A single tryptophan, set in a helix among nonpolar side chains, marks the binding site on this target, a type II toxin-antitoxin system HicB family antitoxin from a Chloroflexota bacterium. The site also takes in neighbouring strands, loops and the C-terminal end. The binder is an antibody Fv. All structures and effects described here come from computation, not experiment.

Target sequence: MKRSLDDYLSLRYEFHVIPDPDGLPAYVVLFPDLPGCLTQVERLDEVIPMAEDVRRLWLETAYEQGLEIPLPGSQAAAQLAST

Starting design: VH: EVQLVESGGGLVQPGGSLRLSCAASGFKSPFYFMHWVRQSPGKGLEWVARIQTYQGYPRYADSVKGRFTISADTSKNTAYLQMNSLRAEDTAIYYCSRSELPSFDLLEYWGQGTLVTVSS VL: DIQMTQSPILLSASVGDRVTITCRASQDVSNGVAWYQQRTNGSPRLLIYSTSNLQSGVPSRFSGSRSGTDFTLTISSLQPEDIADYYCQQSNYFPFTFGAGTKVEIK

Predicted structure:
């Protein structure tokens, strides 16, 4: 049985908030299980709304394209050192 | 058909500035990474910068940090490289390259390049 | 930065020959190596990604392999249109780095 987009949107994907590695006055929000699912914010109060926006966009894009979507805990984007 | 086209190259004196553009067409995905890669006779291919085009996260080679700024305007399907404080060693052909989901480290699509010459 | 040491710098071979180009990473990069072809006056073209995966539209005579930190691009039977420069690239660690290139010519 295939998962629907709504099924994926309801899954709990962890995200990390880190300082910009190039020293810019910003934070990077990234999802370790979703490759390339990341955004940048300048204020901490932007983290939650932007994390939700980028997760939704990523899942919708991947689903529409028929890509395999990693499950929570997969560590599919665990290459933080290379990003 | 997909296409990337660079523009904005030219001759500039050391310390000068240039802005490169990379116009994309024929691509369907709004969620992608754009890279700038340069090529010179002395150094070959050198990765310069990358941006995830949904609200940022630019990264830069150490050789250009603080002088170059990568940006994107998704409404125009265009990425930019603002180059300030140019040096002779920045002389190269500059390519843009696009990576799509699920990979952000593949340089799948390349433009034709635009020549930047920094000479006094 | 991870250095990608590519050899040979120049490779002369005959049509039909098996051609091998080697790239050594200065540290472990897992399978994160790609190969590019660049013809005279052309842009780089992706041939192989993730060590051994053939990019769509690339002839099957191209292949890639790995032994530890040594990566190899092989052309099983060299054709005239394969005259080009070839570059390896690692993308497992930031910043992404390229080999210095191998020029392939027909003798």
């Amino acid at each position: 049985m295939k998962r629907s987009l709504d099924d994926y949107l309801s899954l709990r994907y962890e995200f990390h908030v880190i300082p910009d590695p190039d020293g810019l006055p910003a934070y990077v929000v990234l999802f370790p299980d979703l490759p390339g699912c990341l955004t940048q914010v300048e204020r901490l109060d932007e983290v939650i709304p932007m994390a939700e926006d980028v997760r939704r966009l990523w899942l919708e894009t991947a689903y529409e394209q028929g890509l395999e979507i990693p499950l929570p805990g997969s560590q599919a984007a665990a290459q933080l050192a290379s990003t | 058909e997909v296409q990337l086209v660079e523009s904005g190259g030219g001759l500039v004196q050391p310390g000068g500035s240039l802005r490169l553009s990379c116009a994309a067409s024929g691509f369907k995905s709004p969620f992608y990474f754009m890279h700038w890669v340069r090529q010179s006779p002395g150094k070959g291919l050198e990765w310069v910068a990358r941006i995830q085009t949904y609200q940022g996260y630019p990264r830069y080679a150490d050789s250009v940090k603080g002088r170059f700024t990568i940006s994107a305007d998704t409404s125009k399907n265009t990425a930019y490289l603002q180059m300030n404080s140019l040096r002779a060693e920045d002389t190269a052909i500059y390519y843009c390259s696009r990576s799509e989901l699920p990979s952000f480290d593949l340089l799948e699509y390349w433009g034709q390049g635009t020549l930047v010459t920094v000479s006094s | 930065d991870i250095q990608m040491t590519q050899s040979p710098i120049l490779l002369s071979a005959s049509v039909g020959d098996r051609v091998t180009i080697t790239c050594r990473a200065s540290q472990d990069v897992s399978n994160g190596v790609a190969w590019y072809q660049q013809r005279t006056n052309g842009s780089p073209r992706l041939l192989i990604y993730s060590t051994s995966n053939l990019q769509s539209g690339v002839p099957s005579r191209f292949s890639g392999s790995r032994s530890g930190t040594d990566f190899t691009l092989t052309i099983s039977s060299l054709q005239p249109e394969d005259i080009a420069d070839y570059y390896c690239q690692q993308s497992n660690y930031f910043p992404f780095t390229f080999g210095a290139g191998t020029k392939v010519e027909i003798k």

Numbering is sequential along each chain. Binder residues are labelled heavy or light, and all others belong to the target. Each step is compared with the baseline, the best design up to that point.

## Step 1: heavy 31 and 55

Heavy Phe31 in CDR-H1, which lies against Val54, Leu57 and Trp58 of the target helix, changes to Leu. Heavy Gln55 in CDR-H2, which touches Met50, changes to Asn. Under these changes, predicted affinity goes up sharply, and both are carried forward.

Heavy Leu31 keeps Leu57 and Trp58, while heavy Pro30 gains Leu57 and heavy Leu101 gains Ala62. Heavy Asn55 retains Met50 and adds hydrogen bonds to Thr39 and the Gln40 backbone. The shorter amide probably fits the strand better, and the smaller hydrophobe may let the loops settle against the helix, but their shares cannot be separated.

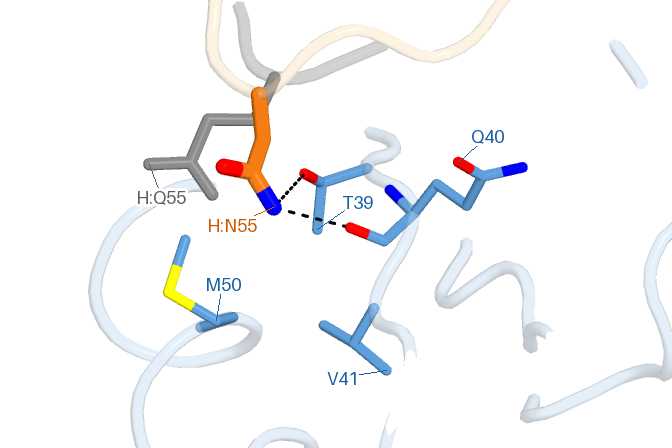
Heavy Gln55 to Asn beside Thr39, Gln40 and Met50, with the old side chain in gray, the new one in orange and target residues in blue. Only one of the repeated predictions is pictured each time, with dashes for its possible hydrogen bonds; only those that persist from model to model count as bonds in the text.

## Step 2: heavy 33 and 52

Heavy Phe33 changes to Ala and heavy Gln52 to Phe. Both original residues rest on Leu38, and the glutamine also hydrogen-bonds to its backbone. The variant shows poorer predicted binding and is set aside.

The pose shifts, and heavy Ala33 has no stable contact. Heavy Phe52 meets Leu38 and Thr39, but a phenyl ring cannot replace the hydrogen bond, which may be part of the cost.

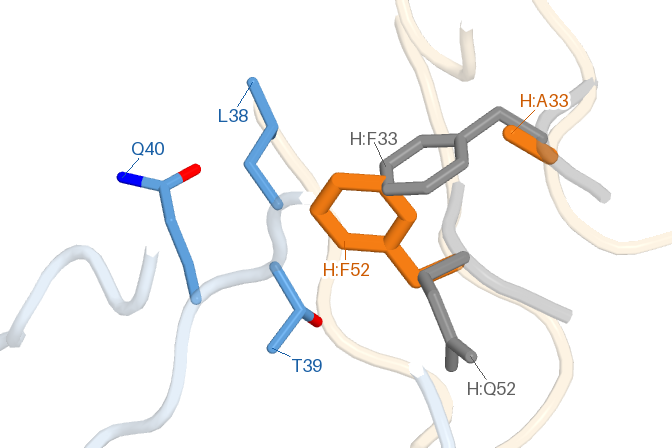
Heavy Gln52 to Phe and Phe33 to Ala near Leu38, Thr39 and Gln40.

## Step 3: heavy 55 and 57

Heavy Asn55, bonded to Thr39 and Gln40, returns to Gln. Heavy Tyr57, which covers Pro21, Val28, Leu38 and Gln40 and hydrogen-bonds to the Thr83 backbone, changes to Phe. Calculations indicate that the pair strongly disfavors complex formation.

No reliable pose emerges, so new contacts cannot be read. Lengthening the amide and removing the hydroxyl could each disturb CDR-H2 hydrogen bonding.

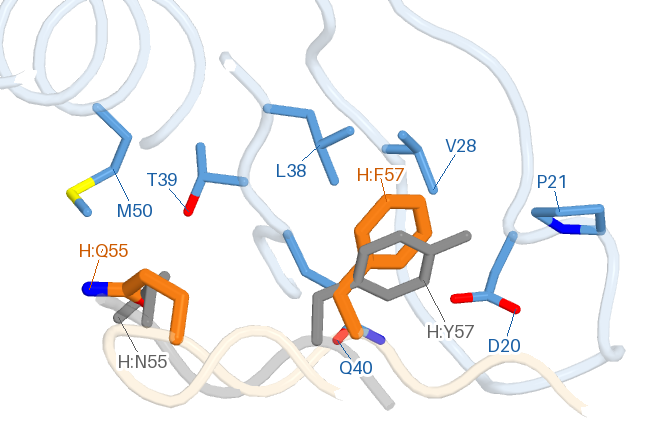
Heavy Tyr57 to Phe and Asn55 to Gln near Val28, Leu38, Thr39 and Gln40.

## Step 4: heavy 104 and light 94

Heavy Phe104 in CDR-H3, lying on Pro35 and Gly36, changes to Leu. Light Phe94 in CDR-L3, which only grazes Ala81, changes to Val. The pair is predicted to be affinity-enhancing, and both changes join the baseline.

Heavy Leu104 keeps only Gly36, and light Val94 brushes Ala81 and Ser82. The gains lie elsewhere: heavy Leu31 reaches Thr61, heavy Arg59 meets Thr83, and light Asn92 forms a backbone-to-backbone hydrogen bond with Ser82. Removing bulk at one or both positions may allow a closer approach to the target's C-terminal end.

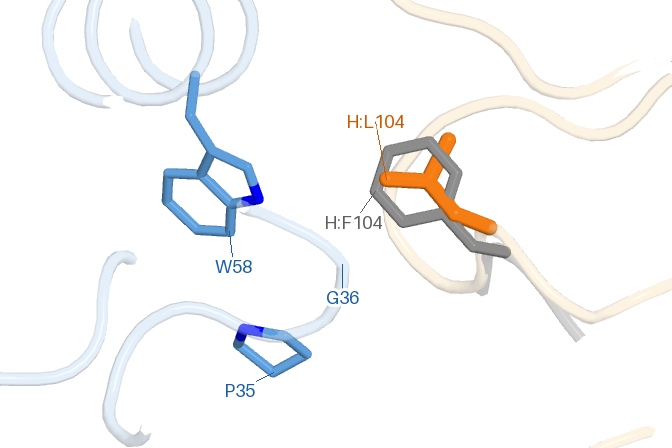
Heavy Phe104 to Leu beside Pro35, Gly36 and Trp58.

## Step 5: heavy 30 and 52

Heavy Pro30, against Leu57 and Thr61, changes to Lys, and heavy Gln52, bonded to Leu38, changes to Gly. Under these changes, predicted affinity goes down sharply.

Heavy Lys30 hardly reaches Leu57, and heavy Gly52 holds no lasting contact. Heavy Arg50 also loses its hydrogen bonds to the Ser82 and Thr83 backbones. Both changes add flexibility while giving up contacts, which plausibly loosens the loops.

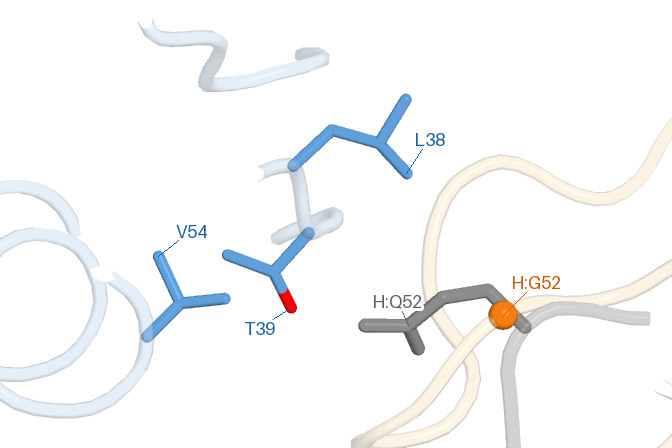
Heavy Gln52 to Gly near Leu38, Thr39 and Val54.

## Step 6: heavy 59 and light 93

Heavy Arg59 in CDR-H2 changes to Ser, and light Tyr93, which rests on Ala81, changes to Ile. The arginine lies along Pro21, forms a salt bridge with Asp22 and hydrogen-bonds to the Thr83 backbone. The variant shows much poorer predicted binding.

The complex cannot be placed with confidence. Serine lacks the reach and charge to link Asp22 with Thr83, a likely cost, although the light change may contribute.

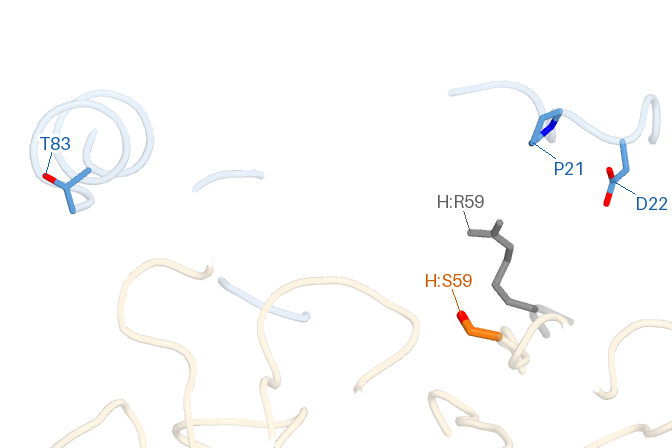
Heavy Arg59 to Ser near Pro21, Asp22 and Thr83.

## Step 7: heavy 52 and 104

Heavy Gln52, bonded to the Leu38 backbone, changes to Leu, and heavy Leu104, on Gly36, changes to Ile. Calculations indicate that this disfavors complex formation.

Heavy Leu52 preserves the contact with Leu38 but not the hydrogen bond. Heavy Ile104 adds Pro35, yet heavy Leu101 comes away from Ala62 and Leu67. The missing polar group or a displaced CDR-H3 could account for the decline.

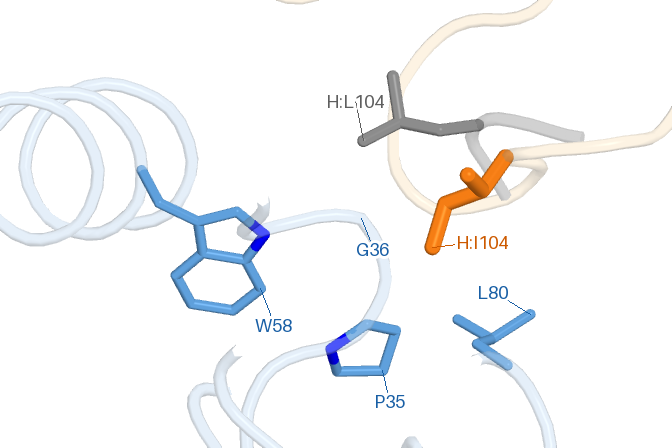
Heavy Leu104 to Ile beside Pro35, Gly36 and Trp58.

## Step 8: heavy 57 and 101

Heavy Tyr57, which spans Val28, Leu38 and Gln40 and bonds to Thr83, changes to Trp. Heavy Leu101, nestled among Trp58, Thr61, Ala62 and Leu67, changes to Ile. The pair is predicted to be strongly affinity-reducing.

Heavy Trp57 extends to Thr39 but gives up the Thr83 bond, and heavy Arg50 loses its bonds to Ser82 and Thr83. Heavy Ile101 retains only Leu67, suggesting that a side chain branched close to the backbone fits this hollow poorly.

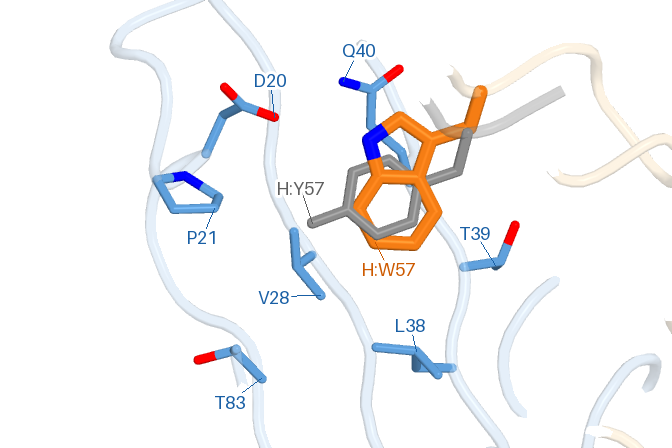
Heavy Tyr57 to Trp near Val28, Leu38, Gln40 and Thr83.

## Step 9: heavy 29 and 31

Heavy Ser29, at the fringe near Thr61 and Gln65, changes to Arg. Heavy Leu31, on Leu57, Trp58 and Thr61, changes to Tyr. Under these changes, predicted affinity falls steeply.

In a shifted pose, heavy Arg29 meets Leu57 while heavy Tyr31 has no steady partner. As in step 1, the design with leucine fares better than the one with an aromatic ring, possibly because space against the helix is limited.

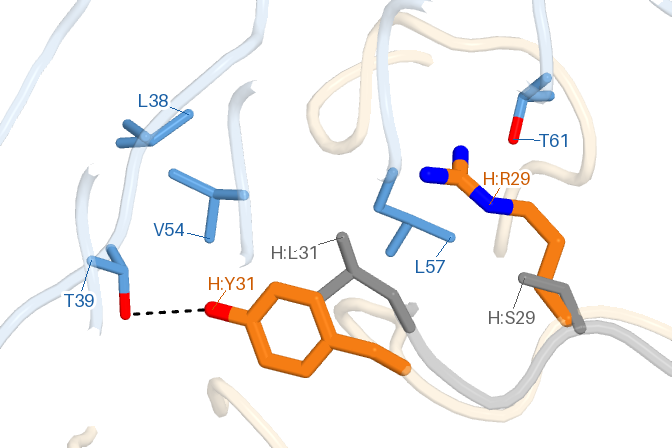
Heavy Leu31 to Tyr and Ser29 to Arg near Val54, Leu57 and Thr61.

## Step 10: heavy 30 and 54

Heavy Pro30, on Leu57 and Thr61, changes to Ile. Heavy Tyr54, which lies along Met50, Val54 and Leu57 and hydrogen-bonds to Asp53, changes to Arg. The variant shows far weaker predicted binding.

Each new residue touches only Leu57, and heavy Asn55 loses Met50 and its Gln40 bond. Arginine forms no salt bridge with Asp53, and it probably covers this largely nonpolar surface less well than a flat ring.

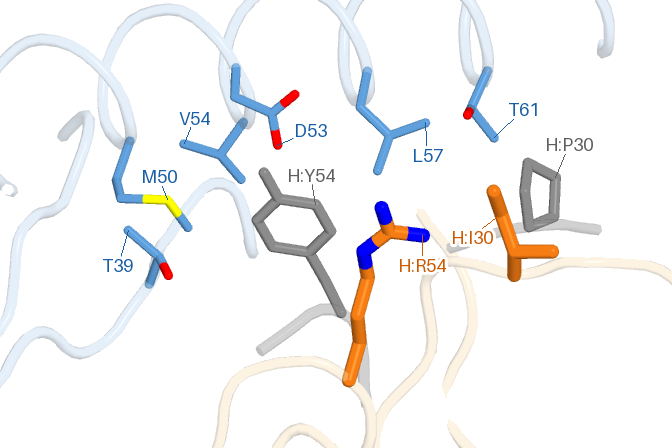
Heavy Tyr54 to Arg and Pro30 to Ile near Met50, Asp53, Val54 and Leu57.

## Step 11: heavy 59 and 102

Heavy Arg59, the link between Asp22 and Thr83, changes to Tyr, and heavy Pro102, on Leu67, changes to Phe. Calculations indicate that complex formation is strongly disfavored.

No dependable pose results. Tyrosine offers length but no positive charge for Asp22, and replacing the proline may also reshape CDR-H3.

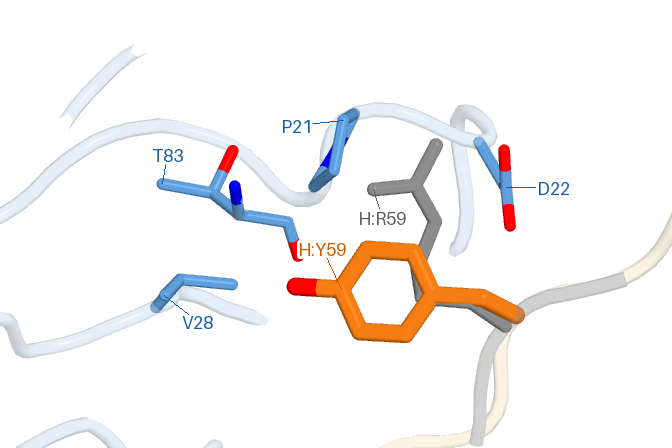
Heavy Arg59 to Tyr near Pro21, Asp22 and Thr83.

## Step 12: heavy 30 and 59

Heavy Pro30, against Leu57 and Thr61, changes to Ile, and heavy Arg59, paired with Asp22, changes to Asp. The combination is predicted to be strongly affinity-reducing.

The binder docks differently, with heavy Ile30 now at Pro25 and Gln40 and heavy Asp59 without a consistent contact. Placing a carboxylate opposite Asp22 would turn attraction into repulsion, which may explain the move.

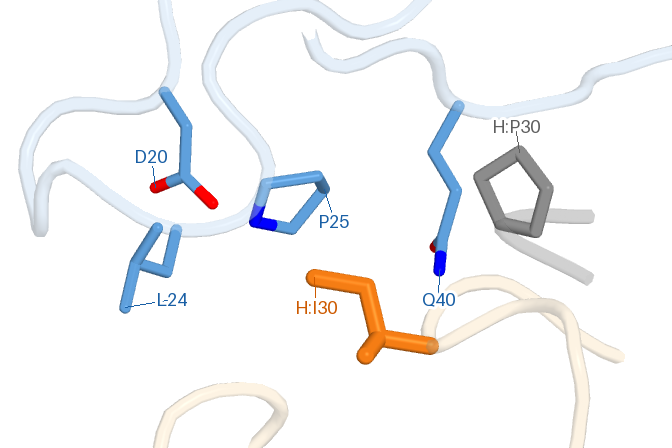
Heavy Pro30 to Ile with Asp20, Leu24, Pro25 and Gln40.

## Step 13: heavy 33 and 102

Heavy Phe33, now only skimming Gly36 and Leu38, changes to Lys, and heavy Pro102, on Leu67, changes to Ile. Under these changes, predicted affinity goes down.

The pose shifts, leaving heavy Lys33 unengaged. Heavy Ile102 reaches Trp58, Thr61 and Ala62, and its backbone bonds to Gln65, but heavy Pro30 loses Leu57 and heavy Leu31 loses Trp58. The new CDR-H3 contacts seem to come at the expense of CDR-H1.

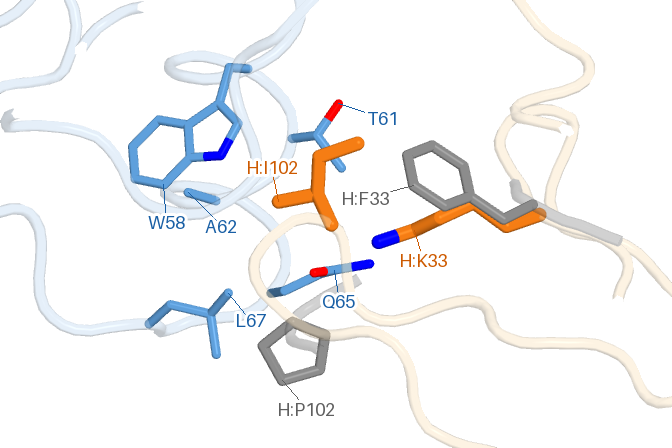
Heavy Pro102 to Ile and Phe33 to Lys with Trp58, Thr61, Ala62 and Gln65.

## Step 14: heavy 55 and 59

Heavy Asn55, bonded to Thr39 and Gln40, changes to Gln, and heavy Arg59, bonded to Asp22 and Thr83, changes to Leu. The variant shows much poorer predicted binding.

Its position on the target is uncertain. Leucine can mimic the arginine's hydrocarbon stem but not its charged tip, so polar anchors are probably disturbed at both positions.

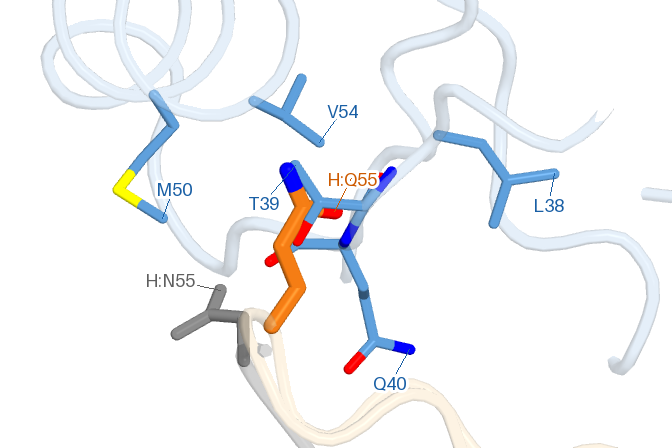
Heavy Asn55 to Gln near Thr39, Gln40 and Met50.

## Step 15: heavy 57 and light 92

Heavy Tyr57, on the strands and bonded to Thr83, changes to Phe. Light Asn92, whose backbone pairs with that of Ser82, changes to Ser. Calculations indicate that the pair strongly disfavors complex formation.

Heavy Phe57 still covers Val28, Leu38 and Gln40, but its Thr83 bond is gone, as is that of heavy Arg50. Light Ser92 merely brushes Ala81 and Ser82. With the ring contacts intact, lost hydrogen bonds to the C-terminal end are the likeliest cause.

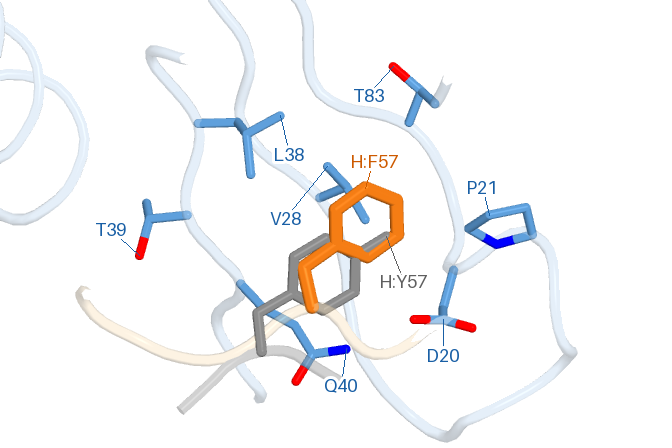
Heavy Tyr57 to Phe near Val28, Leu38, Gln40 and Thr83.

## Step 16: heavy 55 and 101

Heavy Asn55, bonded to Thr39 and Gln40, changes to Gln, and heavy Leu101, among Trp58, Thr61, Ala62 and Leu67, changes to Ile. The predicted effect is strongly affinity-reducing.

The pose shifts, heavy Gln55 keeps only Met50, and heavy Ile101 scarcely reaches Leu67. Both changes conserve chemistry, so length and branching appear to matter here.

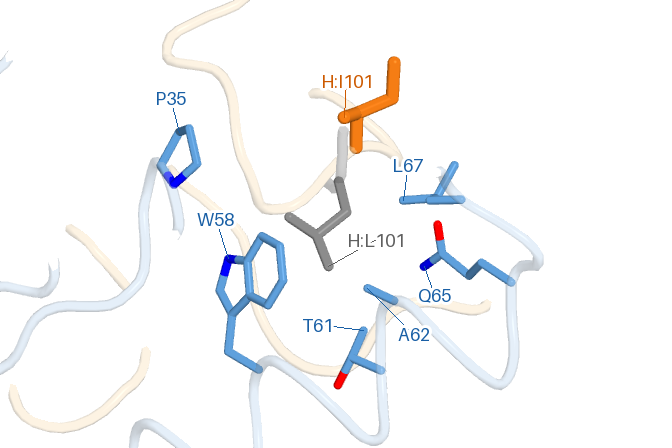
Heavy Leu101 to Ile near Trp58, Thr61, Ala62 and Leu67.

## Step 17: heavy 54 and 59

Heavy Tyr54, on the helix from Met50 to Leu57, changes to Arg, and heavy Arg59, paired with Asp22, changes to Pro. Under these changes, predicted affinity drops sharply.

No trustworthy pose is found. The ring and the salt-bridging group are removed together, and proline may also distort the binder's backbone.

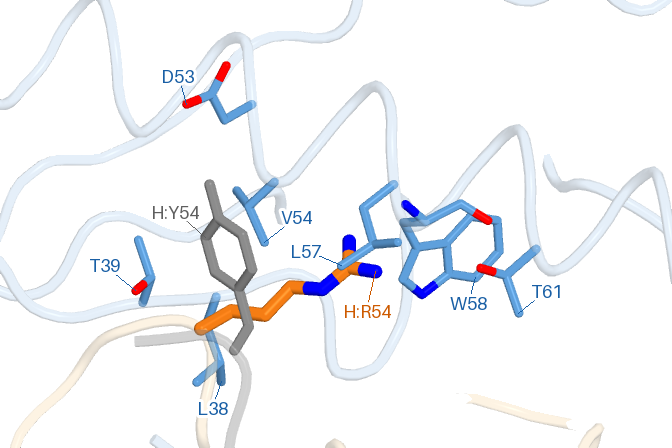
Heavy Tyr54 to Arg near Asp53, Val54 and Leu57.

## Step 18: heavy 29 and light 93

Heavy Ser29, in marginal contact with Thr61 and Gln65, changes to Asn, and light Tyr93, on Ala81, changes to Ile. The variant shows far poorer predicted binding.

Heavy Asn29 grazes Thr61, and light Ile93 has no stable contact. The pose shifts, drawing CDR-H3 onto the helix while heavy Pro30 and heavy Leu31 leave Leu57. The modest original contacts do not explain so large an effect.

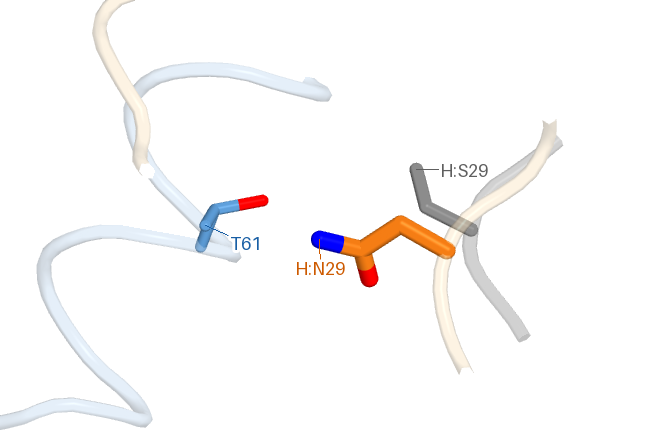
Heavy Ser29 to Asn beside Thr61.

## The resulting design

The best design overall comes from step 4. It carries heavy Phe31 to Leu, heavy Gln55 to Asn, heavy Phe104 to Leu and light Phe94 to Val. It is predicted to bind far better than the starting design, with moderate confidence in the modelled interface.

Final design: VH: EVQLVESGGGLVQPGGSLRLSCAASGFKSPLYFMHWVRQSPGKGLEWVARIQTYNGYPRYADSVKGRFTISADTSKNTAYLQMNSLRAEDTAIYYCSRSELPSLDLLEYWGQGTLVTVSS VL: DIQMTQSPILLSASVGDRVTITCRASQDVSNGVAWYQQRTNGSPRLLIYSTSNLQSGVPSRFSGSRSGTDFTLTISSLQPEDIADYYCQQSNYVPFTFGAGTKVEIK

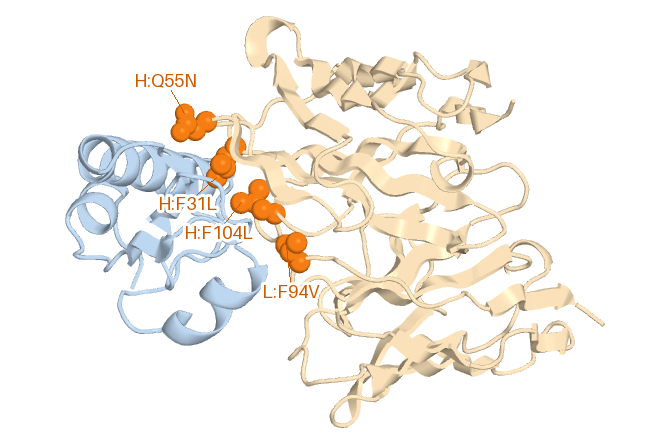
The whole final complex, with the target in pale blue, the binder in pale orange and side chains that differ from the start as orange spheres.

## What the target asks of a binder

Because changes come in pairs, preferences at single positions remain inferences. On the helix around Trp58, the predictions favor compact nonpolar residues, namely leucine at heavy 31 and 101 and proline at heavy 30 and 102, with tyrosine at heavy 54 covering Met50 to Leu57. Along the strand from Leu38 to Gln40, they favor amides of the appropriate length, glutamine at heavy 52 and asparagine at heavy 55.

At Asp22 and the C-terminal end, they favor charge and hydrogen bonding. Heavy Arg59 and the framework residue heavy Lys65 pair with Asp22, while heavy Arg50, heavy Tyr57, heavy Asp105 and light Asn92 bond to Ser82 or Thr83. Light Tyr93 rests on Ala81, and the combination of heavy Leu104 and light Val94 is preferred to phenylalanines.

The predictions argue against replacing heavy Arg59, removing the polar groups at heavy 52 and 57, placing a ring at heavy 31 or an arginine at heavy 54, and treating Ile for Leu or Gln for Asn as harmless.